User: What surface does this minibinder cover on the transcriptional repressor MprA from Rhodobacterales?

Target: MDRLANLLNAAATAISDAQAMSMARHADLKPSNTGAILTLGQHSALTLSELARIIGLSHSATVRLIDGLADKGLARRGDGQDRREVAISLTIKGLRLYADLRQAQSEILIPLTEGLTPMERATLEVALSRILAALTKSRQSADHICRFCDEGVCGQDDCPVEIQAVALSRA

Starting binder: SKEMRPRRFRRMAVRTELGARRDFAGLADYSREQLAVVAAAMAAGDPDEADQLPRDRENLENLLREIVALDAEQRRQQ

This is the structural model for those sequences.
């Protein structure tokens, strides 16, 4: 492992730990519940199958997770019963929790880059974009990577994960 | 023609505005505006969005009902 890879490993691990601790304290939720709230807050509505695929749980585990969120007043199931599957969405309480989790995420990350020069910021963004593209192996892995992303920051044309996922689906 | 992935990013923008607001009257107004946007998109008849737009409408209708109920309760307590 060269020096750059060693630093990347240490930074990724430390950032991941800080985010997990911050979100758990803020929301008092299990990590899978946090992922579900962040995912449902990024989409207007998802079927249970779509949600399960994105968060990486079995269908039955996802049902239990959503039932728990519904019991807490955070999520709801839509009215449909047909083949097109019932849609899952956040309540207003769930949307406020989503906003709080995004705030907690930003409070950890923004200070870490405040000391960078404009040139260092630009170079790091290019490097991270290349790393994210390399990590994107399929549409499935893209959706999983993006479950914690704030979609309002990256547009479709500028997201390195989406660009790579589209390229892979056309190959 | 159209790539299935782009629908994900467009739907996210609608949800983000609802999550940011805390004023129930403003959220209700915004939700009504977004219902009109969804209705116009449905009238345009884009087949690539045929499954998602009804879900968007249902979600916005549910959120609007919830917002109106919360606004009414807040006003009664004042």
């Amino acid at each position: 492992m060269d020096r750059l890879a060693n630093l990347l490993n240490a930074a990724a691990t430390a950032i991941s730990d800080a985010q997990a601790m911050s979100m758990a304290r803020h929301a008092d939720l299990k990590p899978s519940n946090t992922g579900a709230i962040l995912t449902l807050g990024q989409h207007s509505a998802l079927t249970l199958s779509e949600l399960a695929r994105i968060i990486g749980l079995s269908h039955s585990a996802t049902v239990r997770l959503i039932d728990g969120l519904a019991d807490k007043g955070l999520a709801r199931r839509g009215d449909g019963q047909d083949r097109r599957e019932v849609a899952i969405s956040l309540t207003i309480k769930g949307l406020r929790l989503y906003a709080d989790l995004r705030q907690a995420q930003s409070e950890i990350l923004i200070p870490l880059t405040e000391g960078l020069t404009p040139m260092e910021r630009a170079t790091l963004e290019v490097a991270l974009s290349r790393i994210l593209a390399a990590l994107t192996k399929s549409r499935q892995s893209a959706d999983h990577i993006c479950r914690f992303c704030d979609e309002g920051v990256c547009g479709q044309d500028d997201c390195p994960v989406e660009i790579q996922a589209v390229a892979l689906s056309r190959a | 023609s159209k790539e299935m992935r782009p629908r994900r990013f467009r739907r996210m923008a609608v949800r983000t505005e609802l999550g940011a607001r805390r004023d129930f009257a403003g959220l209700a107004d915004y939700s009504r505006e977004q219902l009109a946007v969804v209705a116009a998109a449905m009238a345009a008849g884009d087949p690539d969005e045929a499954d998602q737009l009804p879900r968007d409408r249902e979600n916005l209708e549910n959120l609007l009902r919830e917002i109106v109920a919360l606004d009414a309760e807040q006003r009664r307590q004042q």

Reply: The binder's first helix lies along target G41 to S44. Its third helix crosses a polar area around target S44, R76 and S89, then a hydrophobic patch at I92 and L95. All structures and binding outcomes here are computed, not measured. Each variant is compared with the parent, the best design so far.

User: Which binds more tightly, the R5M variant or the parent?

Reply: The parent, by a wide predicted margin. Binder R5, in the first helix, has no stable target partner, yet the variant cannot be placed reliably. The contacts don't explain why.

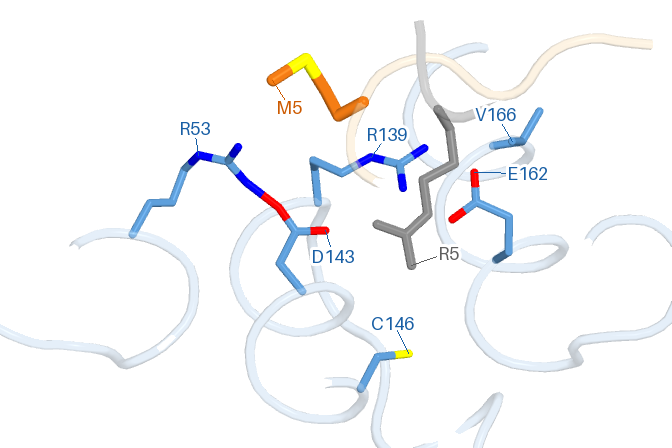
R5M, with the old side chain gray, the new one orange, and target residues including R139, D143 and E162 blue. In every panel, a dashed line is a polar contact in that particular model; some don't hold up in repeat predictions, and the text doesn't count them.

User: Any binding penalty from A13N?

Reply: None is predicted, and no bonus either, so the parent stays. This first-helix alanine grazes target E151, while asparagine finds no lasting partner. The binder shifts, trading some contacts for others.

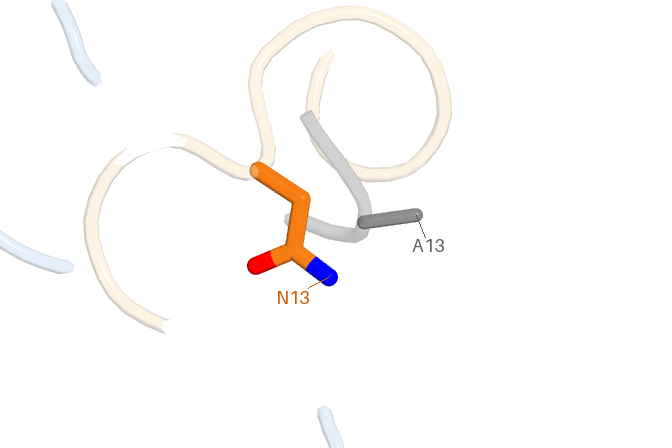
A13N, with no target residue close enough to draw.

User: Is E66N likely to hurt the interaction?

Reply: Yes, a large loss is expected. Binder E66, in the third helix, forms a salt bridge with target R76, rests against T91 and I92, and hydrogen-bonds to the I92 backbone. The variant has no convincing pose, probably because asparagine lacks both the charge and the reach.

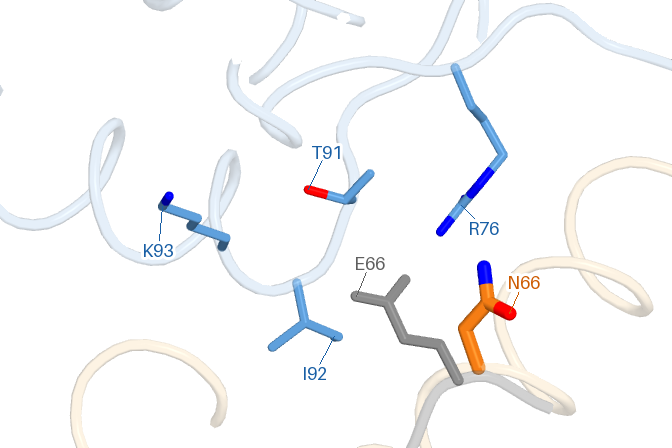
E66N beside target R76, T91 and I92.

User: How does I67A compare with the parent?

Reply: It is predicted to bind far more tightly and becomes the parent. The third-helix isoleucine presses on target I92, whereas alanine only brushes it. Less bulk may let the binder settle differently: its E3, P6 and F9 now meet target R139, H43 and S44, respectively.

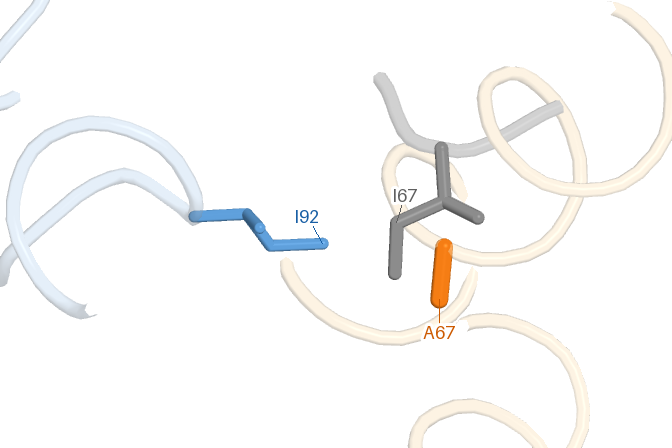
I67A beside target I92.

User: Does F9L carry a penalty?

Reply: Yes, a predicted penalty. The first-helix phenylalanine lies against target S44, but leucine merely skims G152 in a shifted pose. The ring may fill this space better.

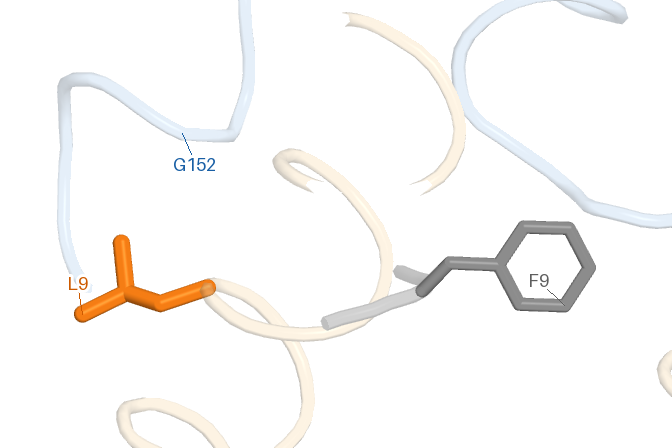
F9L beside target G152.

User: Would R5E, A20V and L63Q together hurt?

Reply: Yes, modelled binding falls sharply, with no dependable pose. Binder R5 pairs with target E162, A20 lightly touches target R96 and A99, and L63 meets target I92. Charge reversal or a polar group on the hydrophobic patch could be responsible, but neither is isolated.

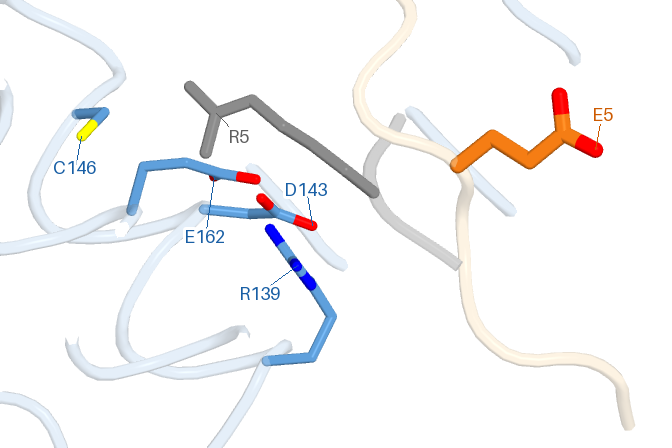
R5E among target R139, D143, C146 and E162.

User: Which is tighter, A67L or the parent?

Reply: The parent is predicted to be far tighter. Leucine restores the close contact with target I92 that alanine avoids, and the binder moves, losing contacts with target R139 and E162. Both leucine and isoleucine trail alanine, suggesting that this position needs a small side chain.

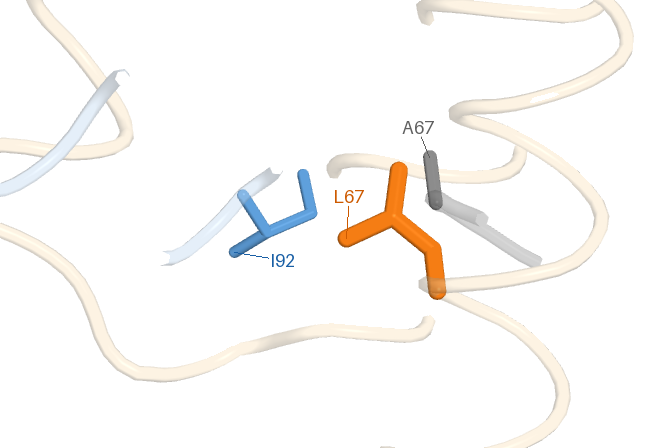
A67L beside target I92.

User: Any penalty from L70A?

Reply: Yes, a large computed one. Binder L70, further along the third helix, leans on target I92, and with alanine the placement becomes uncertain. Here the hydrophobic bulk appears necessary.

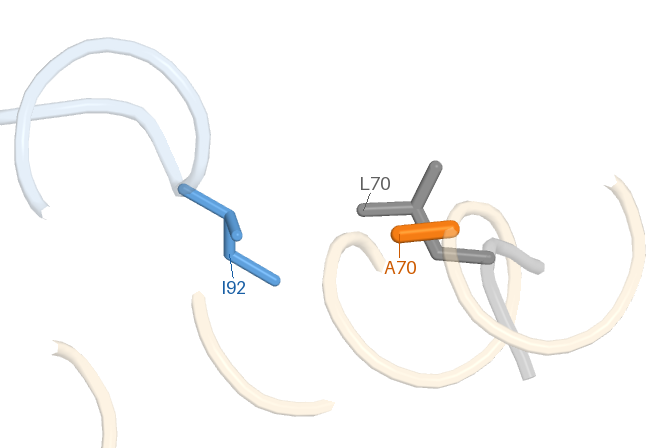
L70A beside target I92.

User: Are A50Q, P54Y and D56S together likely to weaken binding?

Reply: Yes, greatly, in the prediction. In the third helix, the A50 backbone hydrogen-bonds to target R84 and P54 sits against it. Both contacts vanish as the pose shifts, while serine keeps aspartate's hydrogen bond to target S44. Losing the hold on R84 may matter, though no single substitution can be blamed.

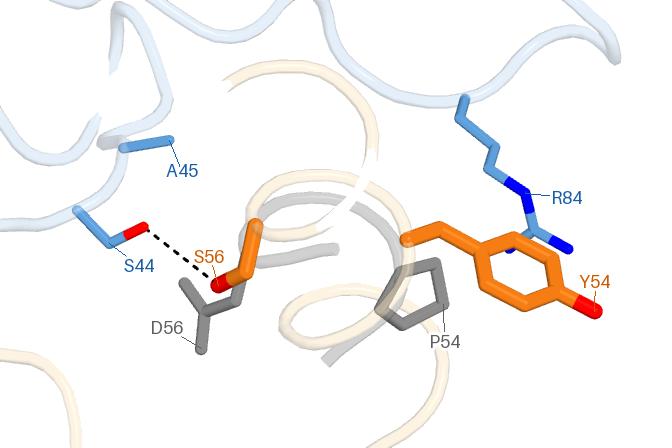
P54Y and D56S with target S44, A45 and R84.

User: Does R55W or the parent bind better?

Reply: The predictions strongly favor the parent. Binder R55, in the third helix, runs along target T47 and A87. Tryptophan yields no trustworthy pose, perhaps because its rigid ring cannot follow the flexible arginine's path.

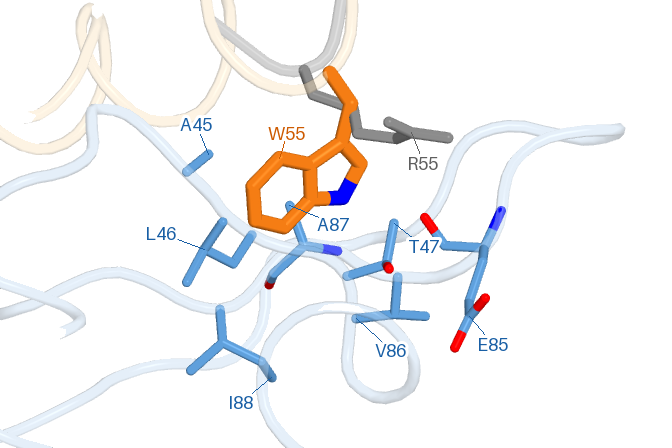
R55W near target A45, T47 and A87.

User: Is there a cost to R22E?

Reply: Yes, a steep predicted cost. This loop arginine lies against target R96 despite their like charges. Glutamate looks complementary but hardly reaches R96, and the binder shifts. Packing may count for more than charge here.

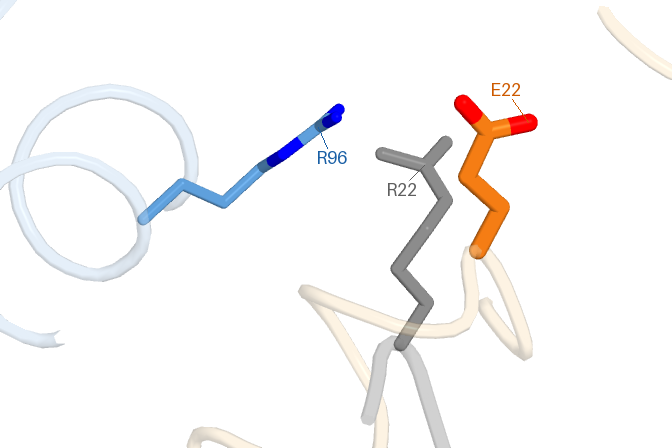
R22E beside target R96.

User: Would combining E3Y, M12R and D56I hurt?

Reply: Yes, expected binding is far worse. Binder E3 hydrogen-bonds to the target R139 backbone, M12 nestles against target Q42, H43 and E151, and D56 hydrogen-bonds to target S44. No reliable pose remains. Isoleucine's side chain cannot hydrogen-bond, but the three effects are inseparable.

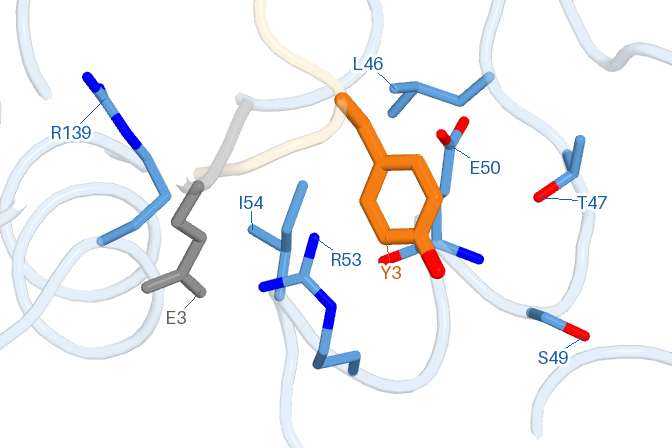
E3Y near target E50, R53 and R139.

User: Which is tighter, the parent or a variant with R7D, A13N and A50Y?

Reply: The parent, by a large computed margin. Binder R7 and A50 hydrogen-bond through their backbones to target S44 and R84, respectively, while A13 has no regular partner. New side chains need not break backbone bonds, so these contacts don't explain why the variant lacks a clear pose.

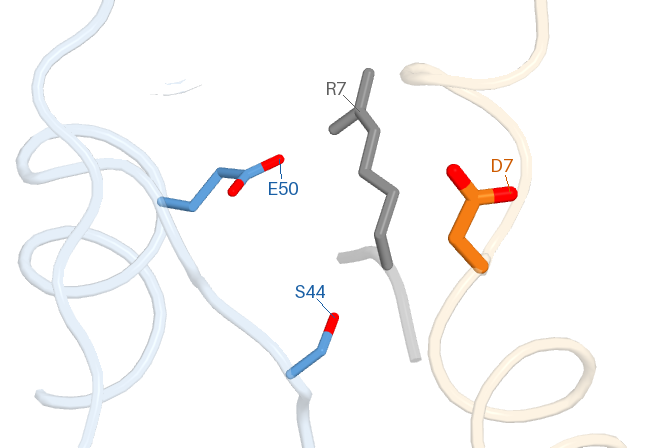
R7D with target S44 and E50.

User: Any penalty from R7Y, R8Y and L63W together?

Reply: Yes, a heavy one is predicted. Binder R7 and R8 sit by the target's S44 loop, and L63 contacts target I92. The variant cannot be positioned with confidence. Aromatic rings might crowd either area, but the cause is unresolved.

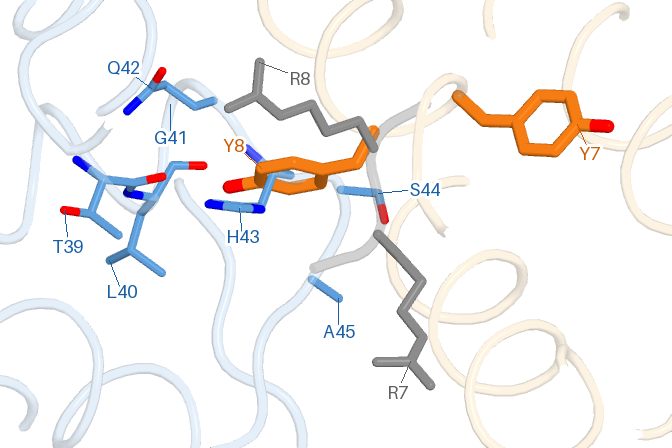
R7Y and R8Y near target Q42, H43 and S44.

User: Is E58S likely to hurt?

Reply: Yes, severely, as modelled. Although close to the negative charge of target D79, this third-helix glutamate hydrogen-bonds to that residue's backbone and covers target G78. Serine keeps neither contact and the pose moves, suggesting that reach outweighs the repulsion.

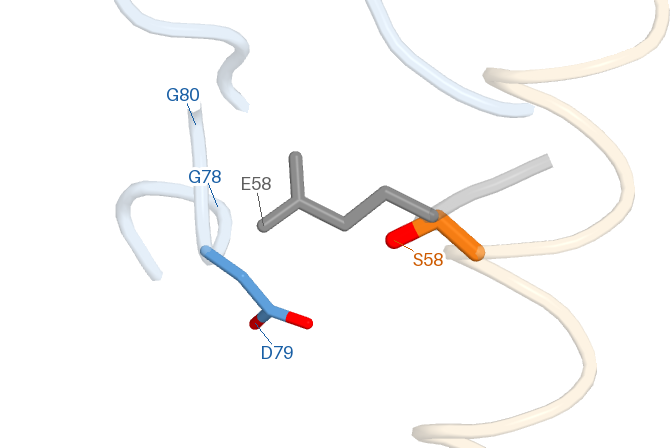
E58S with target G78, D79 and G80.

User: How does F9S compare with the parent?

Reply: The parent is predicted to be tighter. The variant exchanges the ring's contact with target S44 for a backbone hydrogen bond to Q42, and binder Q52 loses its bond to target A45. The new bond apparently doesn't compensate.

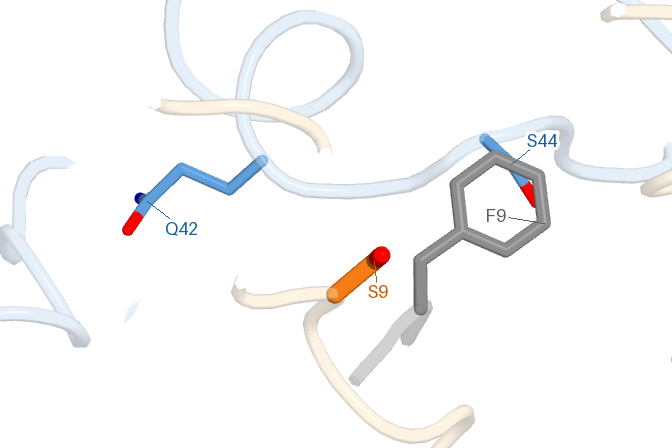
F9S with target Q42 and S44.

User: Any penalty from G19A?

Reply: None; it's a predicted bonus, and this variant becomes the parent. The first-helix position keeps its backbone hydrogen bond to target R96, while the added methyl meets L95. Alanine may also steady the helix. Contacts with target R139 and E162 disappear, so they seem dispensable.

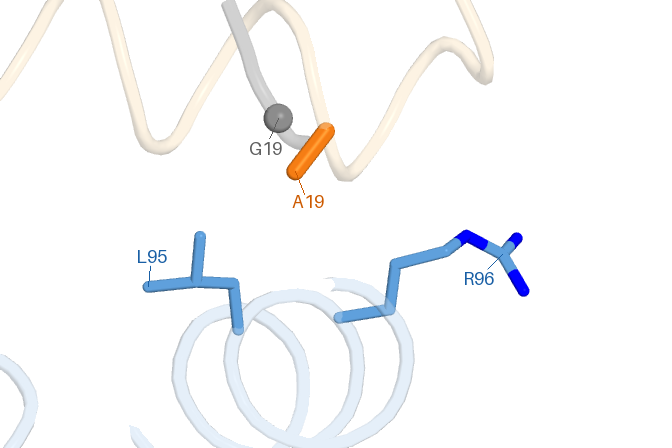
G19A with target L95 and R96.

User: Are F9L, R11M and R15L together likely to hurt?

Reply: No, they are expected to help, and all three first-helix substitutions are kept. Binder F9 only grazes target S44 in this parent, whereas L9 fits against target Q42 and E151. M11 brushes target S44, where R11 has no stable contact. L15 gives up arginine's hydrogen bond to target G41 and loosens the contact with L95. Elsewhere, binder R5 gains a salt bridge to target E151. F9L alone hurts an earlier parent, so context probably matters, and no single substitution earns the credit.

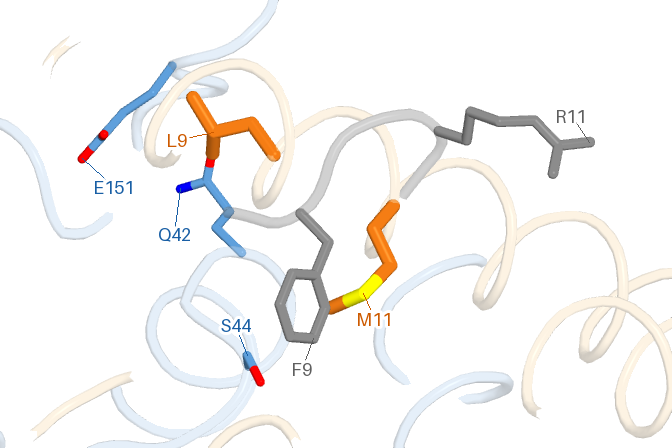
F9L and R11M with target Q42, S44 and E151.

User: Which design is best overall?

Reply: The one carrying F9L, R11M, R15L, G19A and I67A. It is predicted to bind far better than the start, with a confidently modelled interface.

Its sequence: SKEMRPRRLRMMAVLTELAARRDFAGLADYSREQLAVVAAAMAAGDPDEADQLPRDRENLENLLREAVALDAEQRRQQ

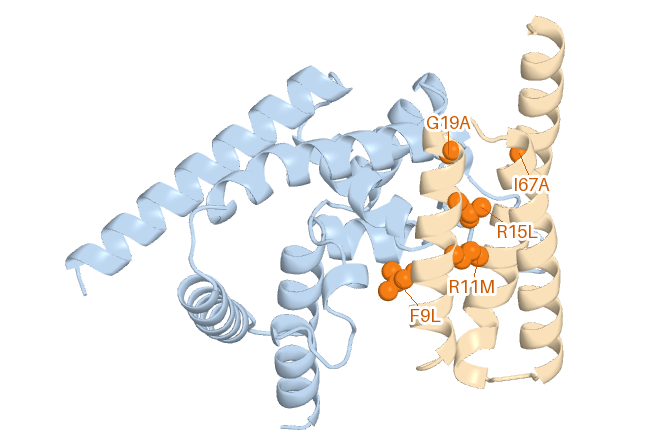
The final complex, with the target pale blue, the binder pale orange, and side chains that differ from the start as orange spheres.

User: What does this target want from a binder?

Reply: The predictions favor long, charged side chains on the third helix: E66 for target R76 and the I92 backbone, E58 for the target D79 backbone, and R55 for target E50 and A87. Binder D56 and N59 add hydrogen bonds to target S44, though neither is tested alone. Around target I92, the preference is leucine at binder position 70 but alanine at 67.

On the first helix, they favor alanine at 19 against target L95 and, as a set, hydrophobic side chains at 9, 11 and 15. Arginine is preferred at 5 and at loop position 22.

They argue against bulk at binder position 67, tryptophan at 55, serine at 9, and shortening 58, 66 or 70. They also caution against replacing a residue merely because it neighbors a like charge, since its packing or hydrogen bonds may be worth more.